Editing a helical minibinder against ClpS

The binder covers a surface of ClpS, the ATP-dependent Clp protease adapter protein, where helices and neighboring loops display hydrophobic side chains flanked by acidic ones. Nothing here is measured; structures and outcomes alike are computed.

Target sequence: MSQFDHQHLSDTEEKQELKPPSMYKVIINNDDYTPMDFVIEVLMRFFKMDQERATDTMLQVHYKGKAVCGVYSAEIAETKVVQVNQYARENQHPLLCTMEQE

Starting binder, 84 residues: DDDDDVEERRRMVKALYHELIILFFLRGRGGFSAARRRRIRAEYRSVIRRFLAAERSMSLAEKRELNRELRAEDRELIAEVEAQ

Each design is made from the best so far, called the parent. Edited residues always belong to the binder, and the partners they contact belong to ClpS.

We start with p.Arg10Ala+p.Tyr17His+p.Glu55Tyr+p.Asp74Ala. Arg10 has no steady contact, Tyr17 touches Met36 and His62, Glu55 hydrogen-bonds to the Met36 and Asp37 backbone, and Asp74 grazes Tyr63. These edits yield a predicted binder about equivalent to the parent, which stays. Tyr55 lies against Pro35, Met36 and Asp37, while His17 loses His62, so a gain and a loss may cancel.

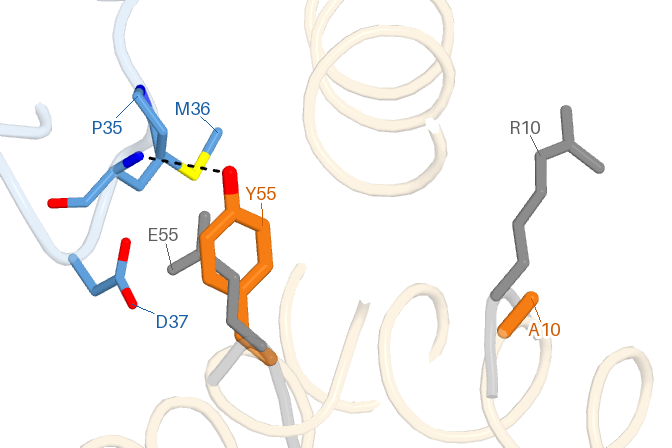
Edits p.Glu55Tyr and p.Arg10Ala, old side chains gray and new ones orange, with target Pro35, Met36 and Asp37 in blue. Here and below, any dashes link polar atoms that lie close in one sampled model; the discussion ignores those that don't recur across predictions.

In p.Tyr44Arg+p.Ile48Ser, the old tyrosine hydrogen-bonds to Asp56 and the isoleucine rests against Gln51, Glu52 and Thr55. Computationally, this design binds far less favorably than the parent. Arg44 forms salt bridges with Glu52 and Asp56, and Ser48 hydrogen-bonds to Gln51 and Thr55, but binder Arg27 loses Glu52. The polar contacts probably cannot replace the lost packing.

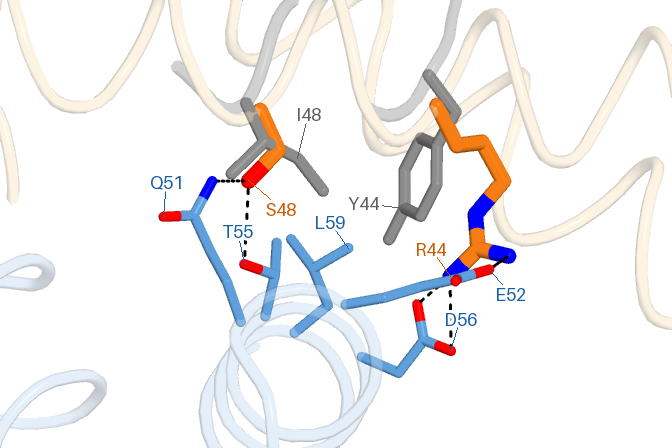
Edits p.Tyr44Arg and p.Ile48Ser with target Gln51, Glu52, Thr55 and Asp56.

Next is p.Arg27Met+p.Phe51Leu+p.Arg68Asn+p.Arg71Leu. Arg27 pairs with Glu52 and Asp56, Phe51 touches Met36, and Arg68 and Arg71 meet Asp32. Predicted affinity trails the parent's by a wide margin. No reliable bound structure emerges, plausibly because both acidic patches lose positive partners.

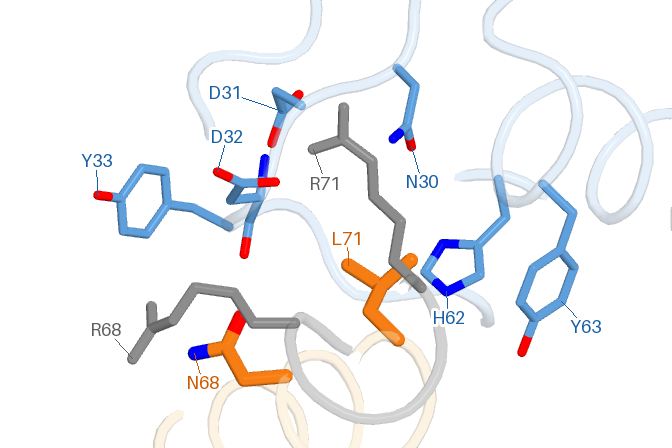
Edits p.Arg71Leu and p.Arg68Asn with target Asp32, Tyr33 and His62.

The set p.Ile48Glu+p.Lys63Ile+p.Asp74Arg+p.Ile78Gly alters Ile48 beside Glu52, the Lys63 salt bridge to Asp37, and positions near Tyr63. It yields a much looser predicted binder, with no dependable placement. Glu48 would likely repel Glu52, and glycine may weaken the binder's third helix.

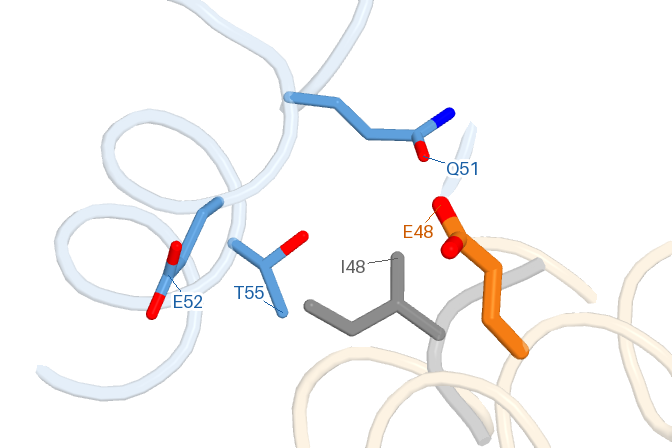
Edit p.Ile48Glu, overlaid on the parent's pose, with target Gln51, Glu52 and Thr55.

With p.Tyr17Arg+p.Arg27Lys+p.Arg64Ala+p.Leu70Glu, the affected contacts include Tyr17 and Leu70 on Met36, Arg27's salt bridges, and Arg64's hydrogen bonds to the Tyr33 and Gln92 backbone. Computationally, it binds less favorably than the parent. Arg17 loses His62, Lys27 keeps only Asp56, Ala64 merely touches Tyr33, and Glu70 leaves Met36. These losses probably add up.

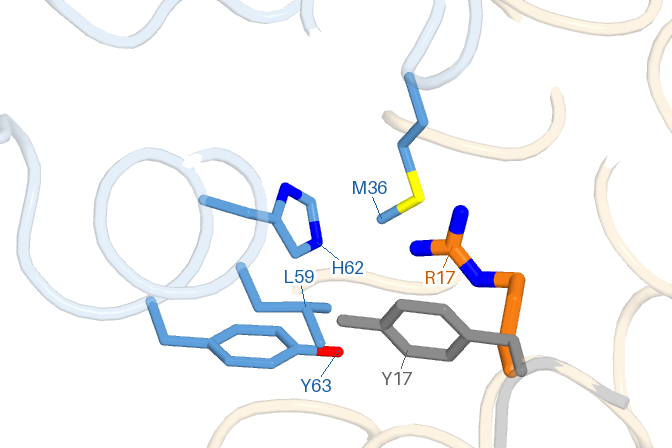
Edit p.Tyr17Arg with target Met36, Leu59, His62 and Tyr63.

In p.Ile21Phe+p.Glu55Phe, the isoleucine sits on Tyr63, and the glutamate bonds to target backbone close to the like charge of Asp37. Predicted affinity exceeds the parent's, so this becomes the parent. Phe21 keeps Tyr63, and Phe55 covers Pro35, Met36 and Asp37. Trading repulsion for aromatic packing may help, although neither edit is isolated and the similar Tyr55 only tied alongside different edits.

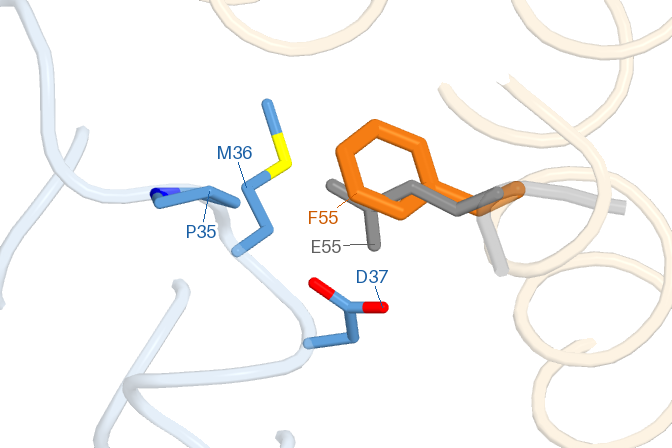
Edit p.Glu55Phe with target Pro35, Met36 and Asp37.

Now take p.Leu20Gln+p.Phe55Glu+p.Lys63Glu+p.Asn67His. Leu20 touches Thr55 and Leu59, Phe55 and Lys63 meet Asp37, and Asn67 bonds to the Thr34 backbone. The result is a far looser predicted binder that cannot be placed reliably. Glutamates crowding Asp37 are a likely contributor.

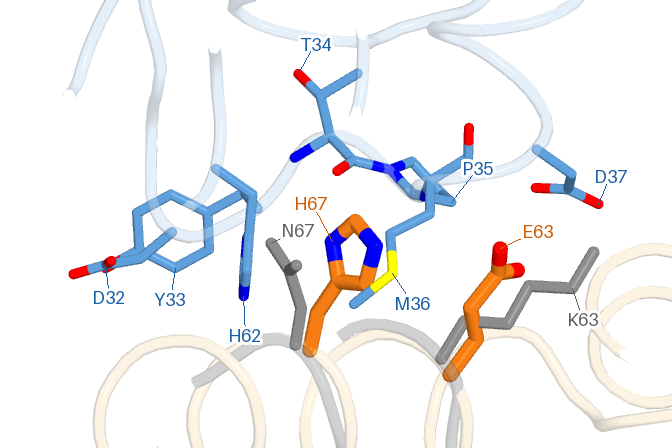
Edits p.Asn67His and p.Lys63Glu, overlaid on the parent's pose, with target Thr34, Pro35 and Asp37.

The pair p.Arg27Pro+p.Tyr44Phe changes residues that both contact Glu52 and Asp56. Computationally, it binds unfavorably compared with the parent. Pro27 has no steady partner, Phe44 spreads onto Thr55 and Leu59 without the Asp56 hydrogen bond, and binder Leu20 loses its packing. Lost polar bonds probably matter, and proline may distort the first helix.

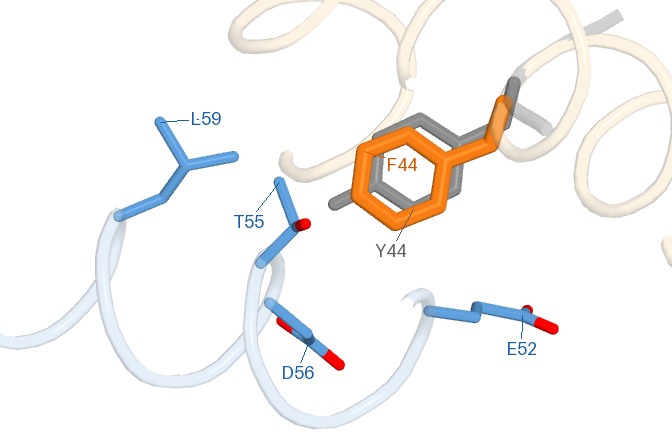
Edit p.Tyr44Phe with target Glu52, Thr55, Asp56 and Leu59.

In p.Phe21Tyr+p.Arg27His, the old ring lies on Tyr63 and the arginine bridges Glu52 and Asp56. Expected affinity trails the parent's. Tyr21 adds Leu59, but His27 only hydrogen-bonds to Glu52, and binder Asn67 loses Thr34. Mostly neutral histidine is probably a poor substitute for arginine here.

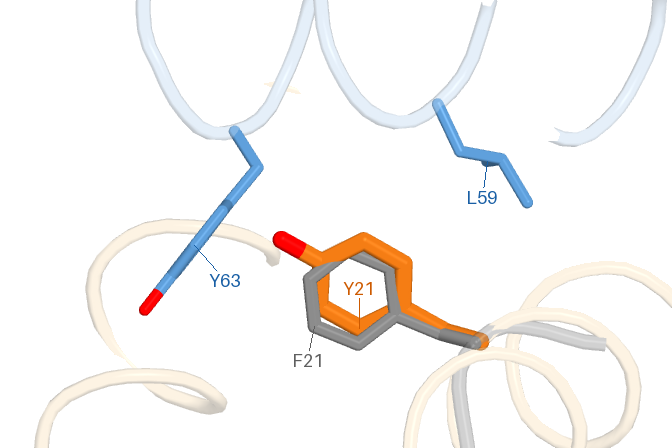
Edit p.Phe21Tyr with target Leu59 and Tyr63.

The edits p.Arg27Ala+p.Lys63Met replace the arginine paired with Glu52 and Asp56 and the lysine paired with Asp37. They yield a looser predicted binder. Ala27 makes no lasting contact and Met63 keeps only Pro35. Binder Arg41 picks up Asp56, apparently too little to offset the missing salt bridges.

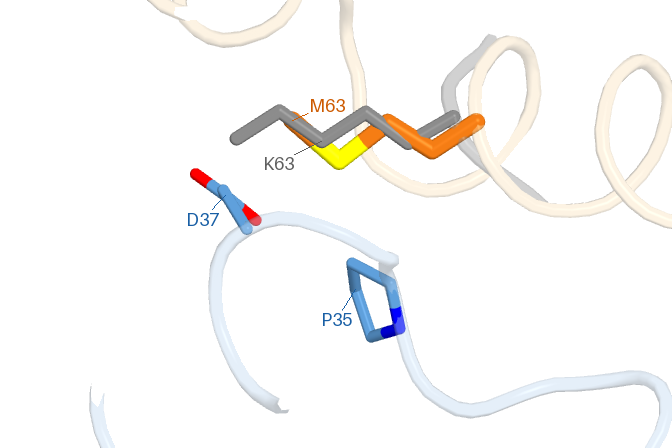
Edit p.Lys63Met with target Pro35 and Asp37.

For p.Phe25His+p.Arg64Glu, Phe25 starts against Tyr63, while Arg64 touches Tyr33 and bonds to its backbone. Computationally, this binds less well than the parent. His25 only brushes Tyr63 and Glu64 disengages, likely because glutamate cannot donate a hydrogen bond to a backbone carbonyl.

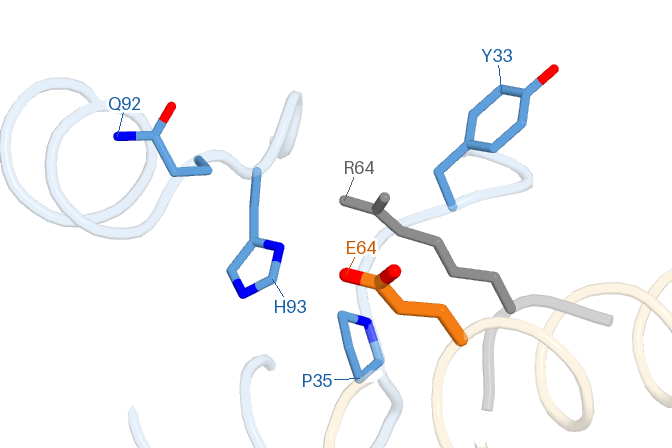
Edit p.Arg64Glu with target Tyr33, Pro35, Gln92 and His93.

In p.Ile22Thr+p.Arg68Lys+p.Leu77Ile+p.Ile78Val, Ile22 and Leu77 have no steady partners, Arg68 touches Asp32, and Ile78 touches Tyr63. Predicted affinity exceeds the parent's, and all four edits carry forward. Lys68 and Val78 keep the same partners. Binder Tyr17 and Asn67 gain hydrogen bonds to His62, while some packing on His62, Tyr63 and Pro35 fades. A subtle reseating is possible, but the contacts do not clearly explain the gain.

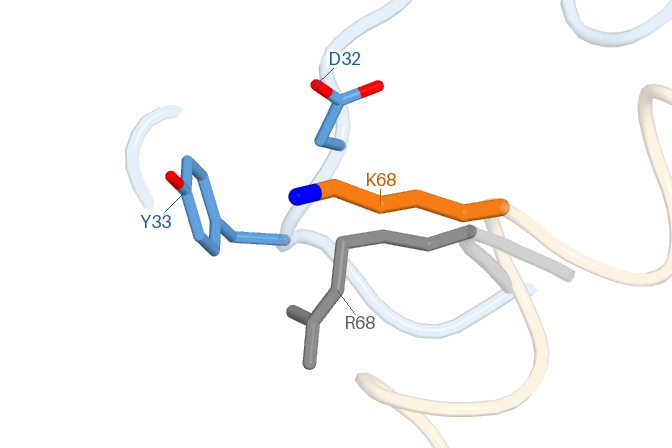
Edit p.Arg68Lys with target Asp32 and Tyr33.

Next comes p.Leu20Ile+p.Arg41Asn+p.Asn67Phe+p.Leu70Ile. Leu20 meets Thr55 and Leu59, Arg41 pairs with Glu52, Asn67 bonds to the Asp32 and Thr34 backbone, and Leu70 touches Met36. This yields a much looser predicted binder with no trustworthy bound arrangement. Phenylalanine lacks asparagine's hydrogen-bonding amide and may crowd the target loop.

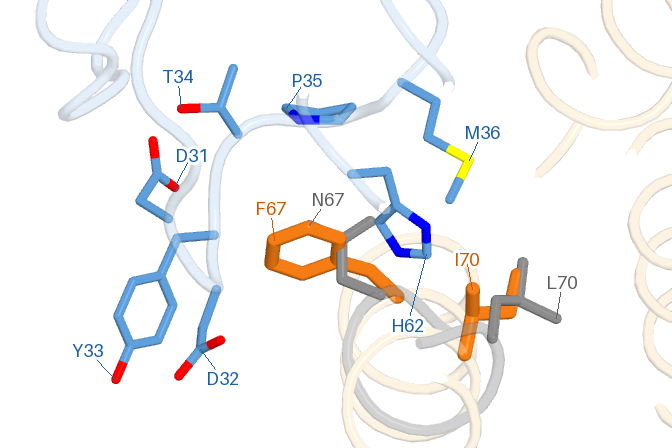
Edits p.Asn67Phe and p.Leu70Ile, overlaid on the parent's pose, with target Asp32, Thr34, Met36 and His62.

In p.Arg41Thr+p.Tyr44Val+p.Arg45Lys+p.Lys68Glu, both arginines pair with Glu52, Tyr44 bonds to Asp56, and Lys68 touches Asp32. Computationally, it binds far less favorably than the parent. Val44 and Lys45 merely rest on Glu52, Thr41 and Glu68 hardly reach their partners, and binder Leu20 loses its packing. Weaker charge complementarity and the missing ring probably both contribute.

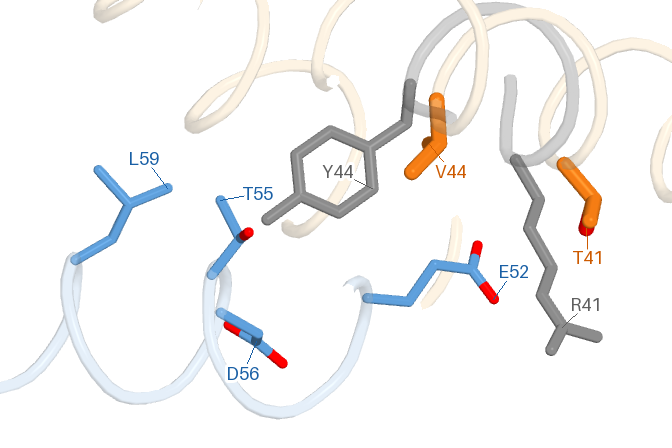
Edits p.Tyr44Val and p.Arg41Thr with target Glu52, Thr55, Asp56 and Leu59.

Consider p.Phe24Met+p.Phe25Asn+p.Leu52Asp+p.Arg64Glu. Phe24 covers Asp56, Leu59 and Gln60, Phe25 grazes Tyr63, Leu52 meets Ile40 and Gln51, and Arg64 bonds to the Tyr33 and Gln92 backbone. Predicted affinity falls far below the parent's. The binder docks differently, with Met24 and Asn25 at Val71 and no steady partners for Asp52 or Glu64. Lost packing and added acids plausibly disfavor the original site.

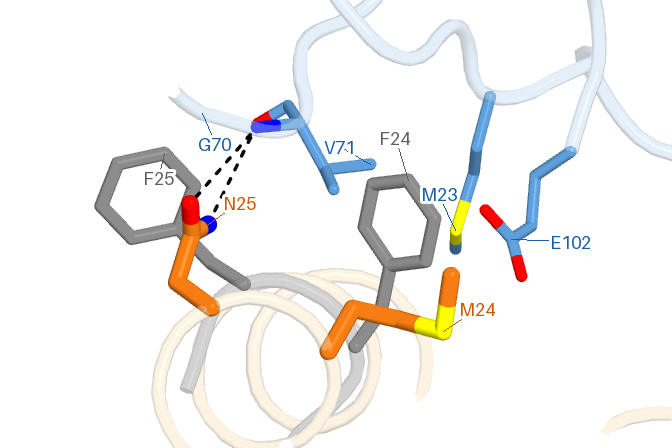
Edits p.Phe24Met and p.Phe25Asn, with the parent overlaid on this design's pose, and target Met23, Val71 and Glu102.

The set p.Phe24Met+p.Arg27His+p.Phe51Pro+p.Phe55Ile changes Phe24 on Leu59, Arg27 at Glu52 and Asp56, Phe51 just reaching Met36, and Phe55 on Met36 and Asp37. It yields a far looser predicted binder whose position is uncertain. Lost salt bridges, smaller side chains and a proline within the second helix could each contribute.

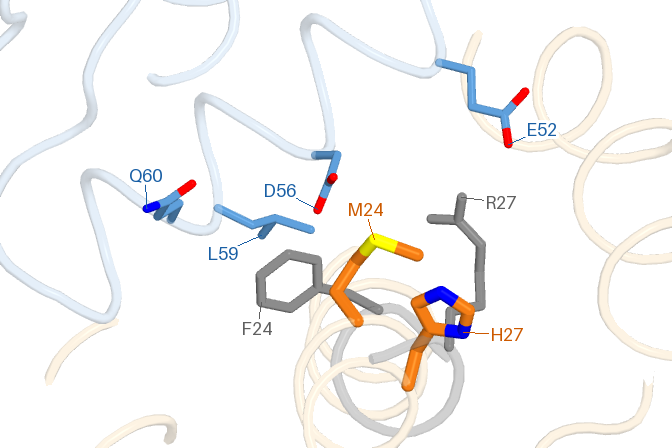
Edits p.Phe24Met and p.Arg27His with target Glu52, Asp56, Leu59 and Gln60.

The best design overall carries p.Ile21Phe+p.Ile22Thr+p.Glu55Phe+p.Arg68Lys+p.Leu77Ile+p.Ile78Val. It is predicted to bind far better than the start, with a confidently modelled interface.

Final sequence: DDDDDVEERRRMVKALYHELFTLFFLRGRGGFSAARRRRIRAEYRSVIRRFLAAFRSMSLAEKRELNKELRAEDREIVAEVEAQ

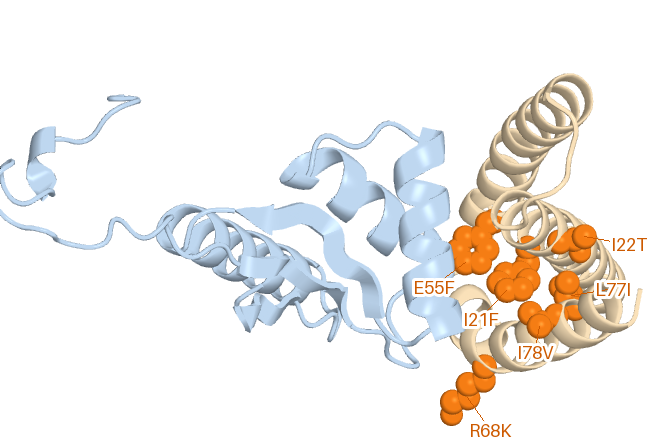
The final complex, target pale blue and binder pale orange, with side chains that differ from the start as orange spheres.

The predictions favor a hydrophobic center with positive edges, though edits always come in groups, so individual roles are inferred. In the center, binder Tyr17, Leu20, Phe21, Phe24, Leu70 and Val78 cover target Met36, Leu59 and Tyr63, while binder Ile48 and Leu52 supply nonpolar bulk near target Gln51. Binder position 55 appears to suit an aromatic ring over target Met36 and Asp37.

At the edges, they favor binder arginines at 27, 41 and 45 and a tyrosine at 44 facing target Glu52 and Asp56, plus a lysine at 63 facing target Asp37. The target backbone around Tyr33 suits hydrogen-bond donors such as binder Arg64 and Asn67, and target His62 suits the binder's Tyr17. The predictions disfavor acids opposite the acidic patches, polar replacements for packed hydrophobic residues, proline or glycine within the helices, and rings at binder position 67. Every design that replaces binder Arg27, even with lysine, is predicted to bind more weakly.